Target, elongation factor 1-beta from Euryarchaeota: MGDVALIIKVMPESPEVNRETIVATIKEKFPRVQDIREEPIGFGLVAIKVALVVPDAEGQTETIEATLNAIDGVERAEIVESTLV

Starting nanobody: EVQLVESGGRLVRTGGSLRLSCAASGRTSSIYLMGWFRQAPGKEREVVAAIFVDEGFTWHADFVKGRFTISRDNAKNTVYLQMNSLKPEDTAVYYCAALAAIGRNELETYWGQGTQVTVSS

In silico complex, binder last:
């Protein structure tokens, strides 16, 4: 099996952004999401950590990052862990 | 221990510009996040901007986007806040903060003394 487990850190634009709306959009875009957690970063900033398992295919991770970065209220989404499974 | 020293706060006119500086010293190698907060009279302290030390990724609160820019000089362990198009609503004491990882799940926040920014009409 050529699957990759990804952990993505999603940073909201501000502490005031509705993280619940961002989470709902993530679930809509990635119905097979394995887990979504909030992680306090500090300074009142809270990251959304997203766990996905996807095929290890060319361009897949770049597409996932681009999709997450395009969500309203997201400042930046970045893959922070990548593991073959 | 980490020490933070702010400078640059002063009185400026509406529409003016100002640059704040924060020099970090001491055990700075464990710092992973630095940033600026502000506290206006009678209000809670609020985050203005932050910068991730290793990645250089920056974050700005919505109420300052397009007007304020955080930056860092890695060689000097100094962060800056460039403040443009200042408004009376920006009047506050501005605090530098640094967040250090001191253990597996232990974080420590260091604060500067604050520098007063006053924006007159």
């Amino acid at each position: 099996m050529g699957d990759v487990a990804l952990i993505i850190k999603v940073m909201p634009e501000s502490p005031e952004v509705n993280r619940e709306t961002i989470v709902a959009t993530i679930k809509e875009k990635f119905p097979r999401v394995q887990d979504i957690r909030e992680e306090p970063i500090g300074f009142g900033l809270v990251a959304i950590k997203v766990a996905l398992v996807v095929p290890d295919a060319e361009g897949q991770t770049e597409t996932i990052e681009a999709t997450l970065n395009a969500i309203d209220g997201v400042e930046r989404a970045e893959i922070v862990e990548s593991t073959l499974v | 221990e980490v020490q933070l020293v702010e400078s640059g706060g002063r009185l400026v006119r509406t529409g003016g510009s100002l640059r704040l500086s924060c020099a970090a010293s001491g055990r700075t190698s464990s710092i992973y996040l630095m940033g600026w907060f502000r506290q206006a009279p009678g209000k809670e302290r609020e985050v203005v901007a932050a910068i991730f030390v290793d990645e250089g990724f920056t974050w700005h609160a919505d109420f300052v986007k397009g007007r304020f820019t955080i930056s860092r000089d890695n060689a000097k362990n100094t962060v800056y806040l460039q403040m443009n198009s200042l408004k009376p609503e920006d009047t506050a004491v501005y605090y530098c903060a640094a967040l250090a990882a001191i253990g597996r799940n232990e974080l420590e926040t260091y604060w500067g003394q604050g520098t007063q920014v006053t924006v007159s009409s």

The site on the target comprised nonpolar residues (Met11, Pro15, Ile41, Leu45 and the loop residue Phe43) and charged ones, including Glu13, Glu75, Arg76, Lys9 and Lys49. In the starting complex, binder Leu33, Phe37, Ala97 and Leu99 gathered around target Phe43, while CDR2 lay along the target stretch from Met11 to Pro15. Numbering is sequential along each chain and follows no antibody scheme.

All structures and outcomes were computed, by modelling each complex and scoring its interface, and none was measured. Each variant was made from, and compared with, the best design so far, called the template.

The p.Trp59Tyr/p.Ala98Phe variant was predicted to bind more weakly than the start. In CDR2, Trp59 had hydrogen-bonded to the target backbone at Pro12 and Glu13 and rested against Glu13, Ser14, Pro15 and Leu45. Ala98 in CDR3 had only grazed target Phe43. The variant could not be placed reliably on the target, so its contacts were unknown, and neither mutation could be singled out.

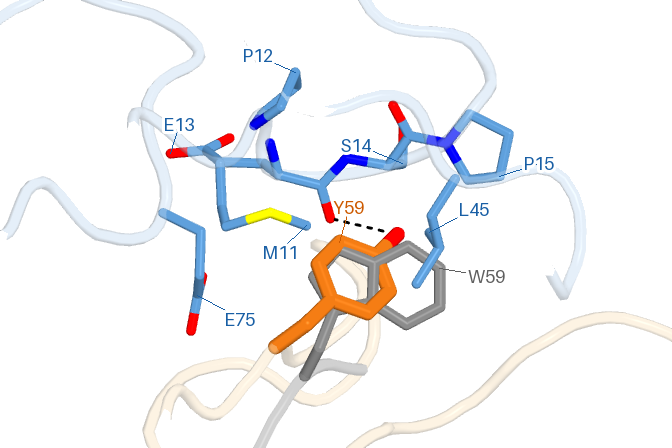
The p.Trp59Tyr mutation near target Met11 to Pro15, Leu45 and Glu75, with the old side chain in gray, the new one in orange and target residues in blue. Each close-up shows one of several predicted models, with close polar atoms joined by dashes; a bond that most other predictions lack is treated as absent in the text.

With p.Phe57Asp/p.Trp59Ser, the design was inferior by the score. Two CDR2 rings were removed, including that of Phe57, which had leaned on target Met11 and Arg76. No dependable binding mode emerged. Lost nonpolar surface and an added carboxylate near target glutamates were both plausible causes.

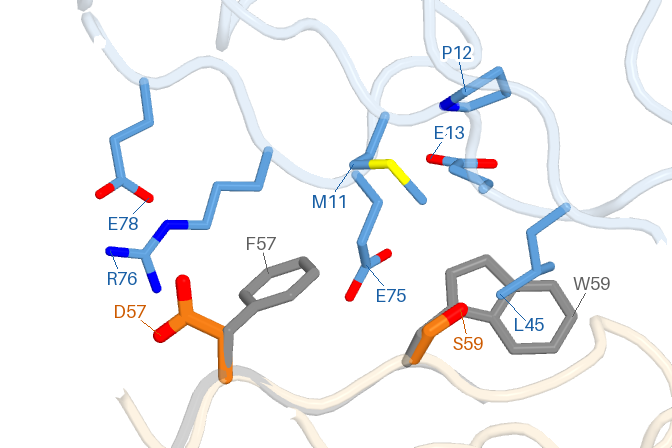
The p.Phe57Asp/p.Trp59Ser variant laid onto the template's pose, with target residues including Met11, Glu13, Leu45, Glu75 and Arg76.

The CDR1 pair p.Tyr32Arg/p.Leu33Phe was predicted to bind more weakly. Binder Tyr32 had made a hydrogen bond to the backbone of target Ile41, and binder Leu33 had touched target Phe43. A bulkier residue at 33 may have crowded that ring, but the modelled complex was too uncertain to show this.

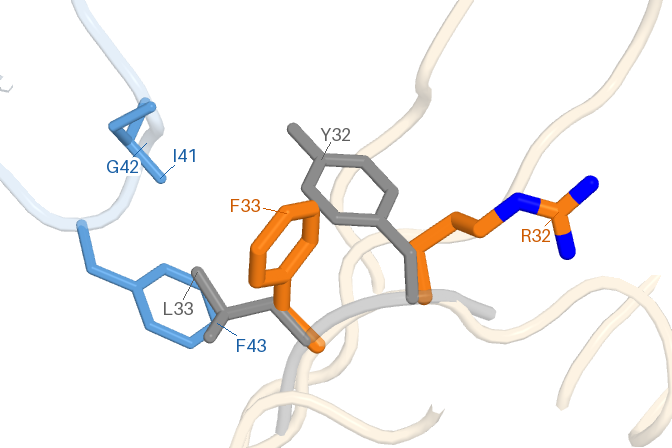
The p.Tyr32Arg/p.Leu33Phe variant laid onto the template's pose beside target Ile41, Gly42 and Phe43.

On its own, p.Trp59Lys was inferior by the score. The variant had no trustworthy placement, but here the loss belonged to a single position. A flexible, charged lysine probably could not replace the broad indole surface that had covered target Pro15 and Leu45.

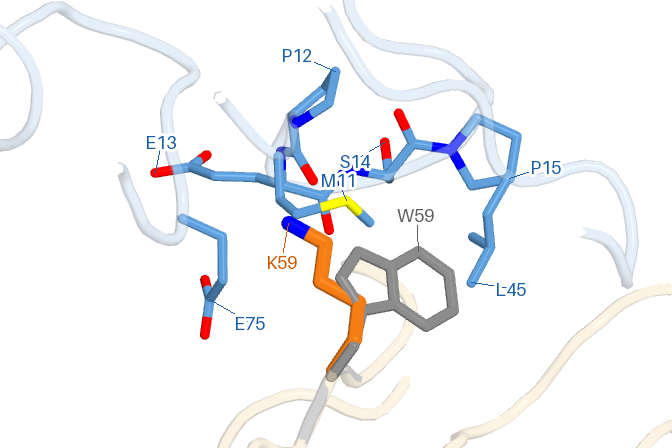
The p.Trp59Lys variant laid onto the template's pose, with target Met11 to Pro15, Leu45 and Glu75.

Weaker binding was predicted for p.Tyr32Arg/p.Trp59Arg. Both aromatic residues had hydrogen-bonded to the target backbone, and the model left it unclear where the arginines would sit. The result was consistent with a need for a ring at 59, although the mutation at 32 may have contributed. The starting design remained the template.

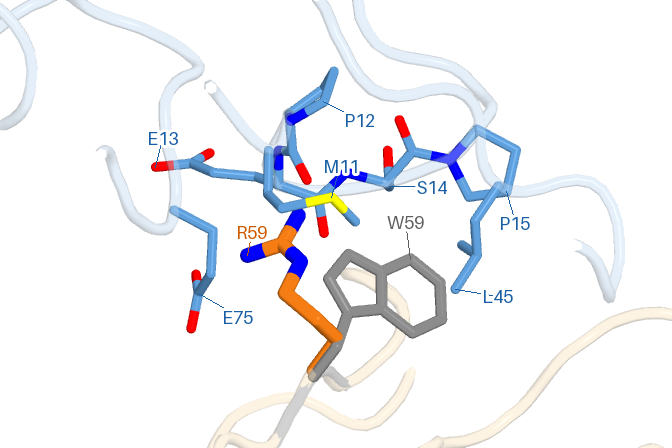
The p.Trp59Arg mutation, with the variant laid onto the template's pose near target Met11 to Pro15, Leu45 and Glu75.

The p.Phe57Arg variant was predicted to bind far more tightly and became the template. Where the phenylalanine had met target Met11 and Arg76, the arginine lay along target Glu13 and formed salt bridges with both Glu13 and Glu75. A cation seemed to suit this acidic spot much better than a nonpolar ring.

The binder also shifted. Its Tyr32 gained contact with target Met11 and a hydrogen bond to Glu78, its Ala50 reached target Phe43, and its Asp62 no longer sat near the like charge of target Glu13. Binder Phe52 left target Ile41, and binder Trp59 lost its bond to the target's Pro12 backbone. Some of the gain may therefore have come from the new pose.

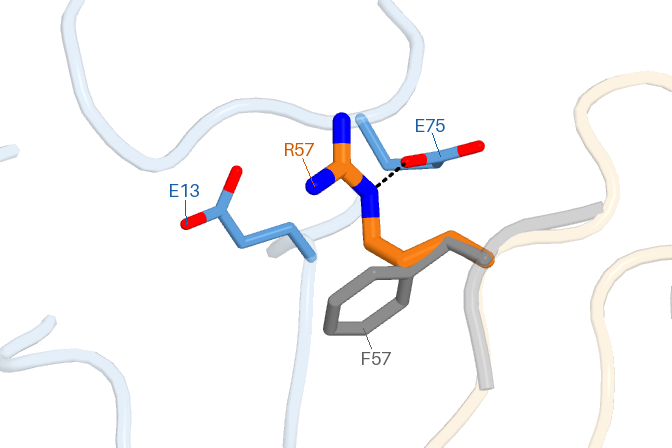
The p.Phe57Arg mutation with target Glu13 and Glu75, the old binder laid onto the new pose.

In CDR3, p.Arg104Lys left predicted binding about the same and was not kept. Either side chain only brushed target Val80, and the positive charge was preserved. A hydrogen bond from binder Asn105 to target Glu81 disappeared at no evident cost.

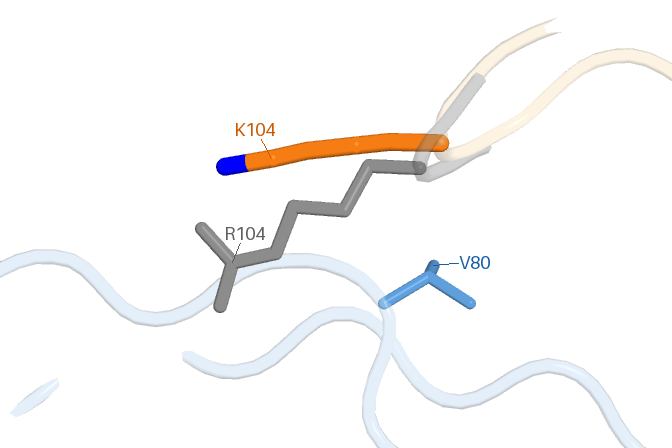
The p.Arg104Lys mutation beside target Val80.

By the score, p.Phe52Lys was inferior to the template. This CDR2 phenylalanine had rested on target Met11, Glu13 and Glu75, whereas the lysine formed a salt bridge with Glu75 and a hydrogen bond to the Glu13 backbone. Among other changes, binder Tyr32 left target Met11, and binder Asp54 lost a salt bridge with target Arg76 and came near the like charge of Glu75. The new polar bonds apparently did not repay these losses.

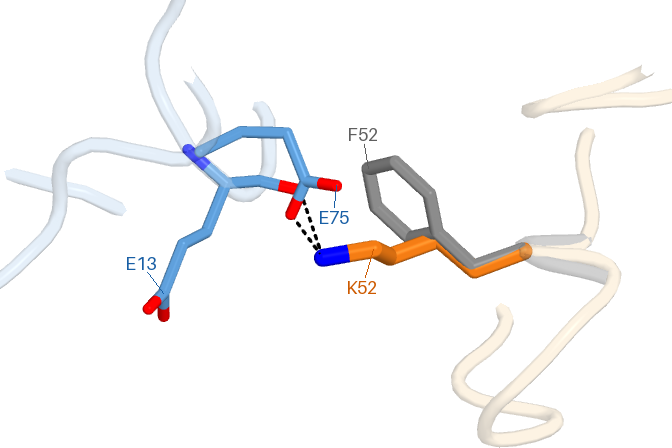
The p.Phe52Lys mutation with target Glu13 and Glu75, the old binder laid onto the new pose.

The charge reversal p.Glu106Lys was level with the template by the score and was not carried forward. Glu106 in CDR3 had no consistent partner on the target, and the lysine only just reached target Lys9. Binder Glu55 lost its contact with target Glu75. Position 106 was probably too peripheral for its charge to matter.

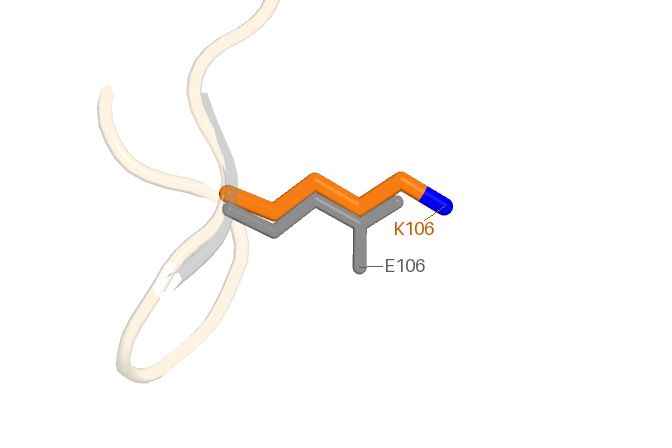
The p.Glu106Lys mutation, with no target residue close enough to be drawn.

Tighter binding was predicted for p.Tyr32Ile/p.Asn105Asp, which became the template. At binder position 32, isoleucine gave up the tyrosine's hydrogen bond to target Glu78, kept the contact with Met11 and added one with Arg76. In CDR3, Asn105 had hydrogen-bonded to target Lys49 and Glu81. The aspartate instead formed salt bridges with target Lys9 and Lys49 and stayed against Val80, though it lay near the negative Glu39.

Elsewhere, binder Lys65 gained a salt bridge with target Glu16, while binder Ala50 and Leu99 lost touch with target Phe43 and Ile41, respectively. Pairing an acid with two lysines was a plausible source of the gain, but neither mutation was tested alone.

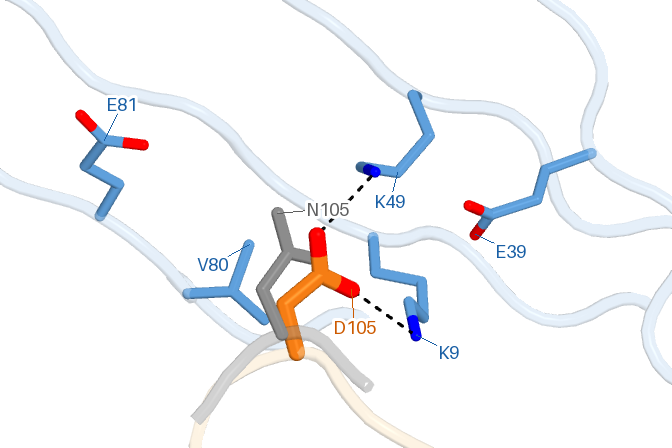
The p.Asn105Asp mutation among target Lys9, Glu39, Lys49, Val80 and Glu81.

The p.Glu55Ser variant was superior by the score and took over as the template. Glu55 in CDR2 had lain against target Glu75, one acid beside another. The small, neutral serine hydrogen-bonded to that same glutamate, which probably replaced a repulsion with a favorable contact.

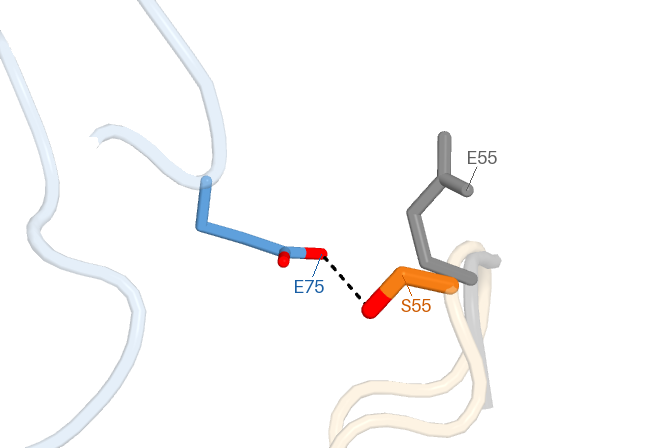
The p.Glu55Ser mutation beside target Glu75.

Predicted binding was essentially unchanged by p.Arg57Asn, so the template kept its arginine. The salt bridges with target Glu13 and Glu75 gave way to a hydrogen bond with Glu75. This suggested that a positive charge was dispensable in this template, and that the earlier gain at 57 had owed more to a polar partner for Glu75, or to the shifted pose.

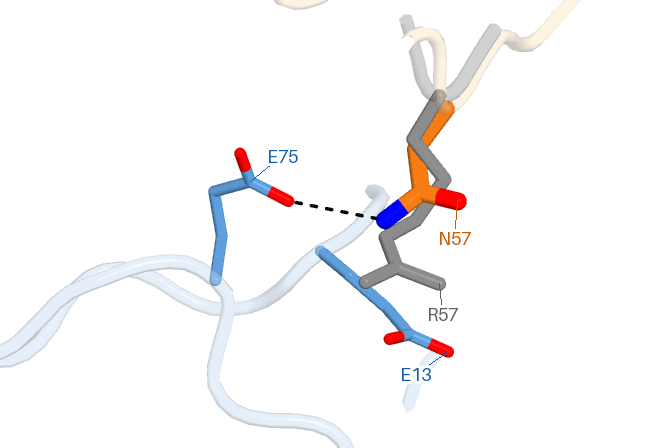
The p.Arg57Asn mutation with target Glu13 and Glu75.

With p.Leu33Gln, the nanobody was predicted to bind far more weakly. Glutamine still touched target Phe43, as leucine had, so the direct contact did not explain the drop. A polar amide may have been costly to bury in the nonpolar cluster around that ring. The neighbors also rearranged: binder Trp59 left target Leu45 and engaged Glu16, and binder Thr109 lost contact with target Phe43 as binder Ala50 gained it.

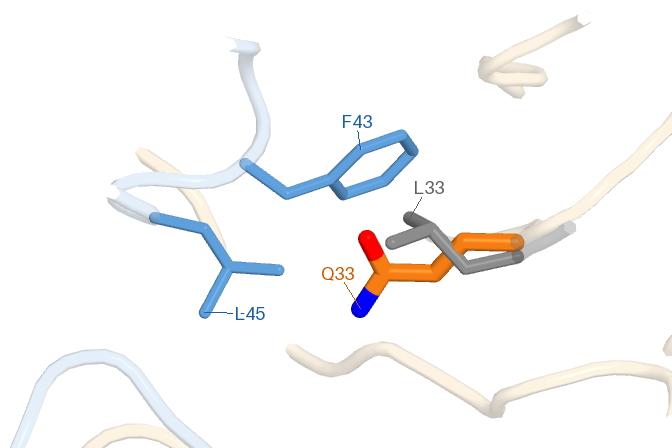
The p.Leu33Gln mutation near target Phe43 and Leu45.

Made again on the newer template, p.Phe52Lys was far inferior by the score. The ring had by then spanned target Met11, Glu13, Leu45 and Glu75, and the lysine retained only Glu75, with which it formed a salt bridge. Binder Ser55 and Arg57 both lost their bonds to that glutamate, binder Asp54 came close to it, and binder Ile32 left target Arg76. The lysine seemed to compete for an acid that already had partners while abandoning the nonpolar surface. A new salt bridge from binder Arg104 to target Glu65 did not compensate.

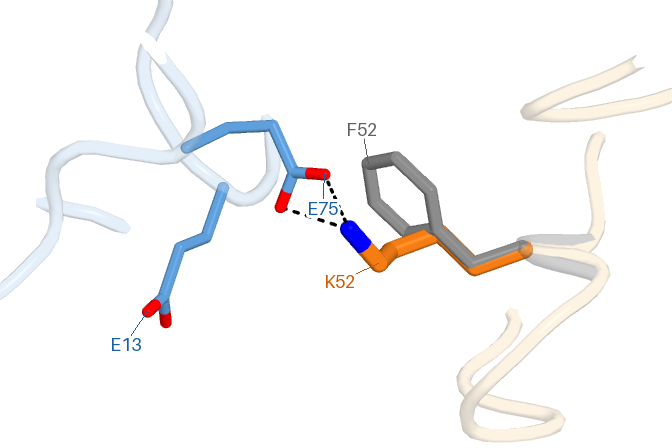
The p.Phe52Lys mutation near target Glu13 and Glu75, with the old binder laid onto the new pose.

The score did not clearly separate p.Arg57Thr from the template, which was retained. Like asparagine, threonine exchanged the salt bridges with target Glu13 and Glu75 for a hydrogen bond to Glu75. Polar side chains of quite different lengths thus appeared to serve about equally well here.

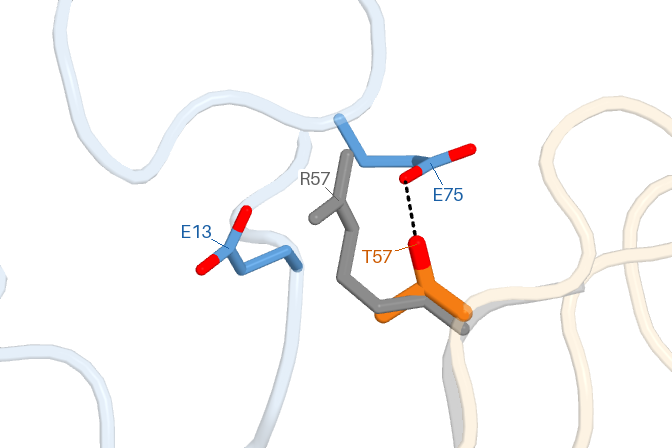
The p.Arg57Thr mutation with target Glu13 and Glu75.

The p.Phe52Ile/p.Trp59Tyr variant was predicted to bind far more weakly. Binder Tyr59 reproduced the tryptophan's contacts with target Ser14, Pro15 and Leu45 and its hydrogen bond to the Phe43 backbone. Binder Ile52 kept target Glu75 but no longer reached Met11, Glu13 or Leu45, and binder Ile32 also lost Met11. The contacts pointed toward position 52, although the two mutations were not separated.

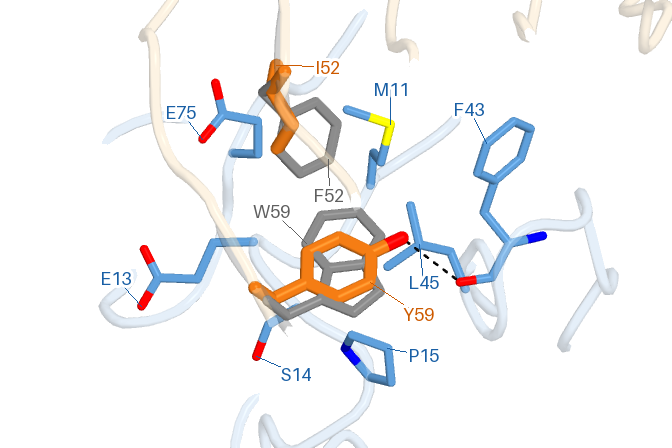
The p.Phe52Ile/p.Trp59Tyr mutations with target Met11, Glu13, Ser14, Pro15, Phe43, Leu45 and Glu75.

The best design overall carried p.Tyr32Ile/p.Glu55Ser/p.Phe57Arg/p.Asn105Asp. It was predicted to bind far more tightly than the start, and its interface was modelled with confidence.

Final nanobody: EVQLVESGGRLVRTGGSLRLSCAASGRTSSIILMGWFRQAPGKEREVVAAIFVDSGRTWHADFVKGRFTISRDNAKNTVYLQMNSLKPEDTAVYYCAALAAIGRDELETYWGQGTQVTVSS

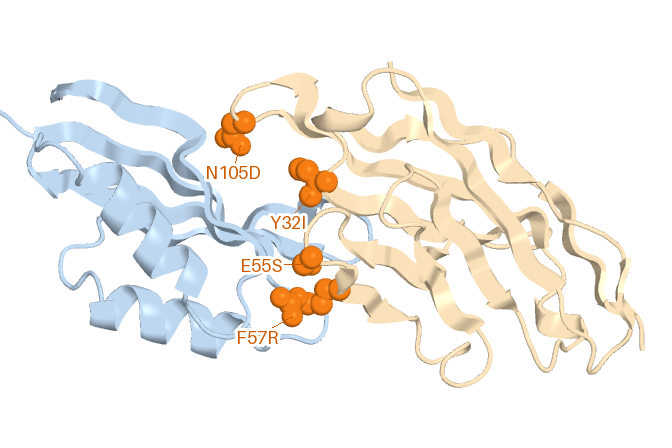
The whole final complex, with the target in pale blue, the binder in pale orange and the side chains that differ from the start as orange spheres.

Taken together, the predictions favored a nonpolar core flanked by well-matched polar groups. Binder Leu33, Phe37, Val47, Ala97, Leu99 and Thr109 surrounded target Phe43. The aromatic rings of binder Phe52 and Trp59 covered target Met11, Pro15 and Leu45. Toward target Glu75, the predictions favored hydrogen-bond donors: serine at binder position 55, and arginine, asparagine or threonine at 57. Isoleucine at 32, against target Met11 and Arg76, and aspartate at 105, facing target Lys9 and Lys49, were favored as a pair, while lysine at 104 or 106 made little difference.

The predictions disfavored glutamine at binder position 33, lysine at 52 or 59, glutamate at 55 and phenylalanine at 57. Every variant that replaced binder Leu33, Phe52 or Trp59 fared worse, even when it gained a salt bridge, so the favored course was to keep these side chains and adjust the polar contacts around them.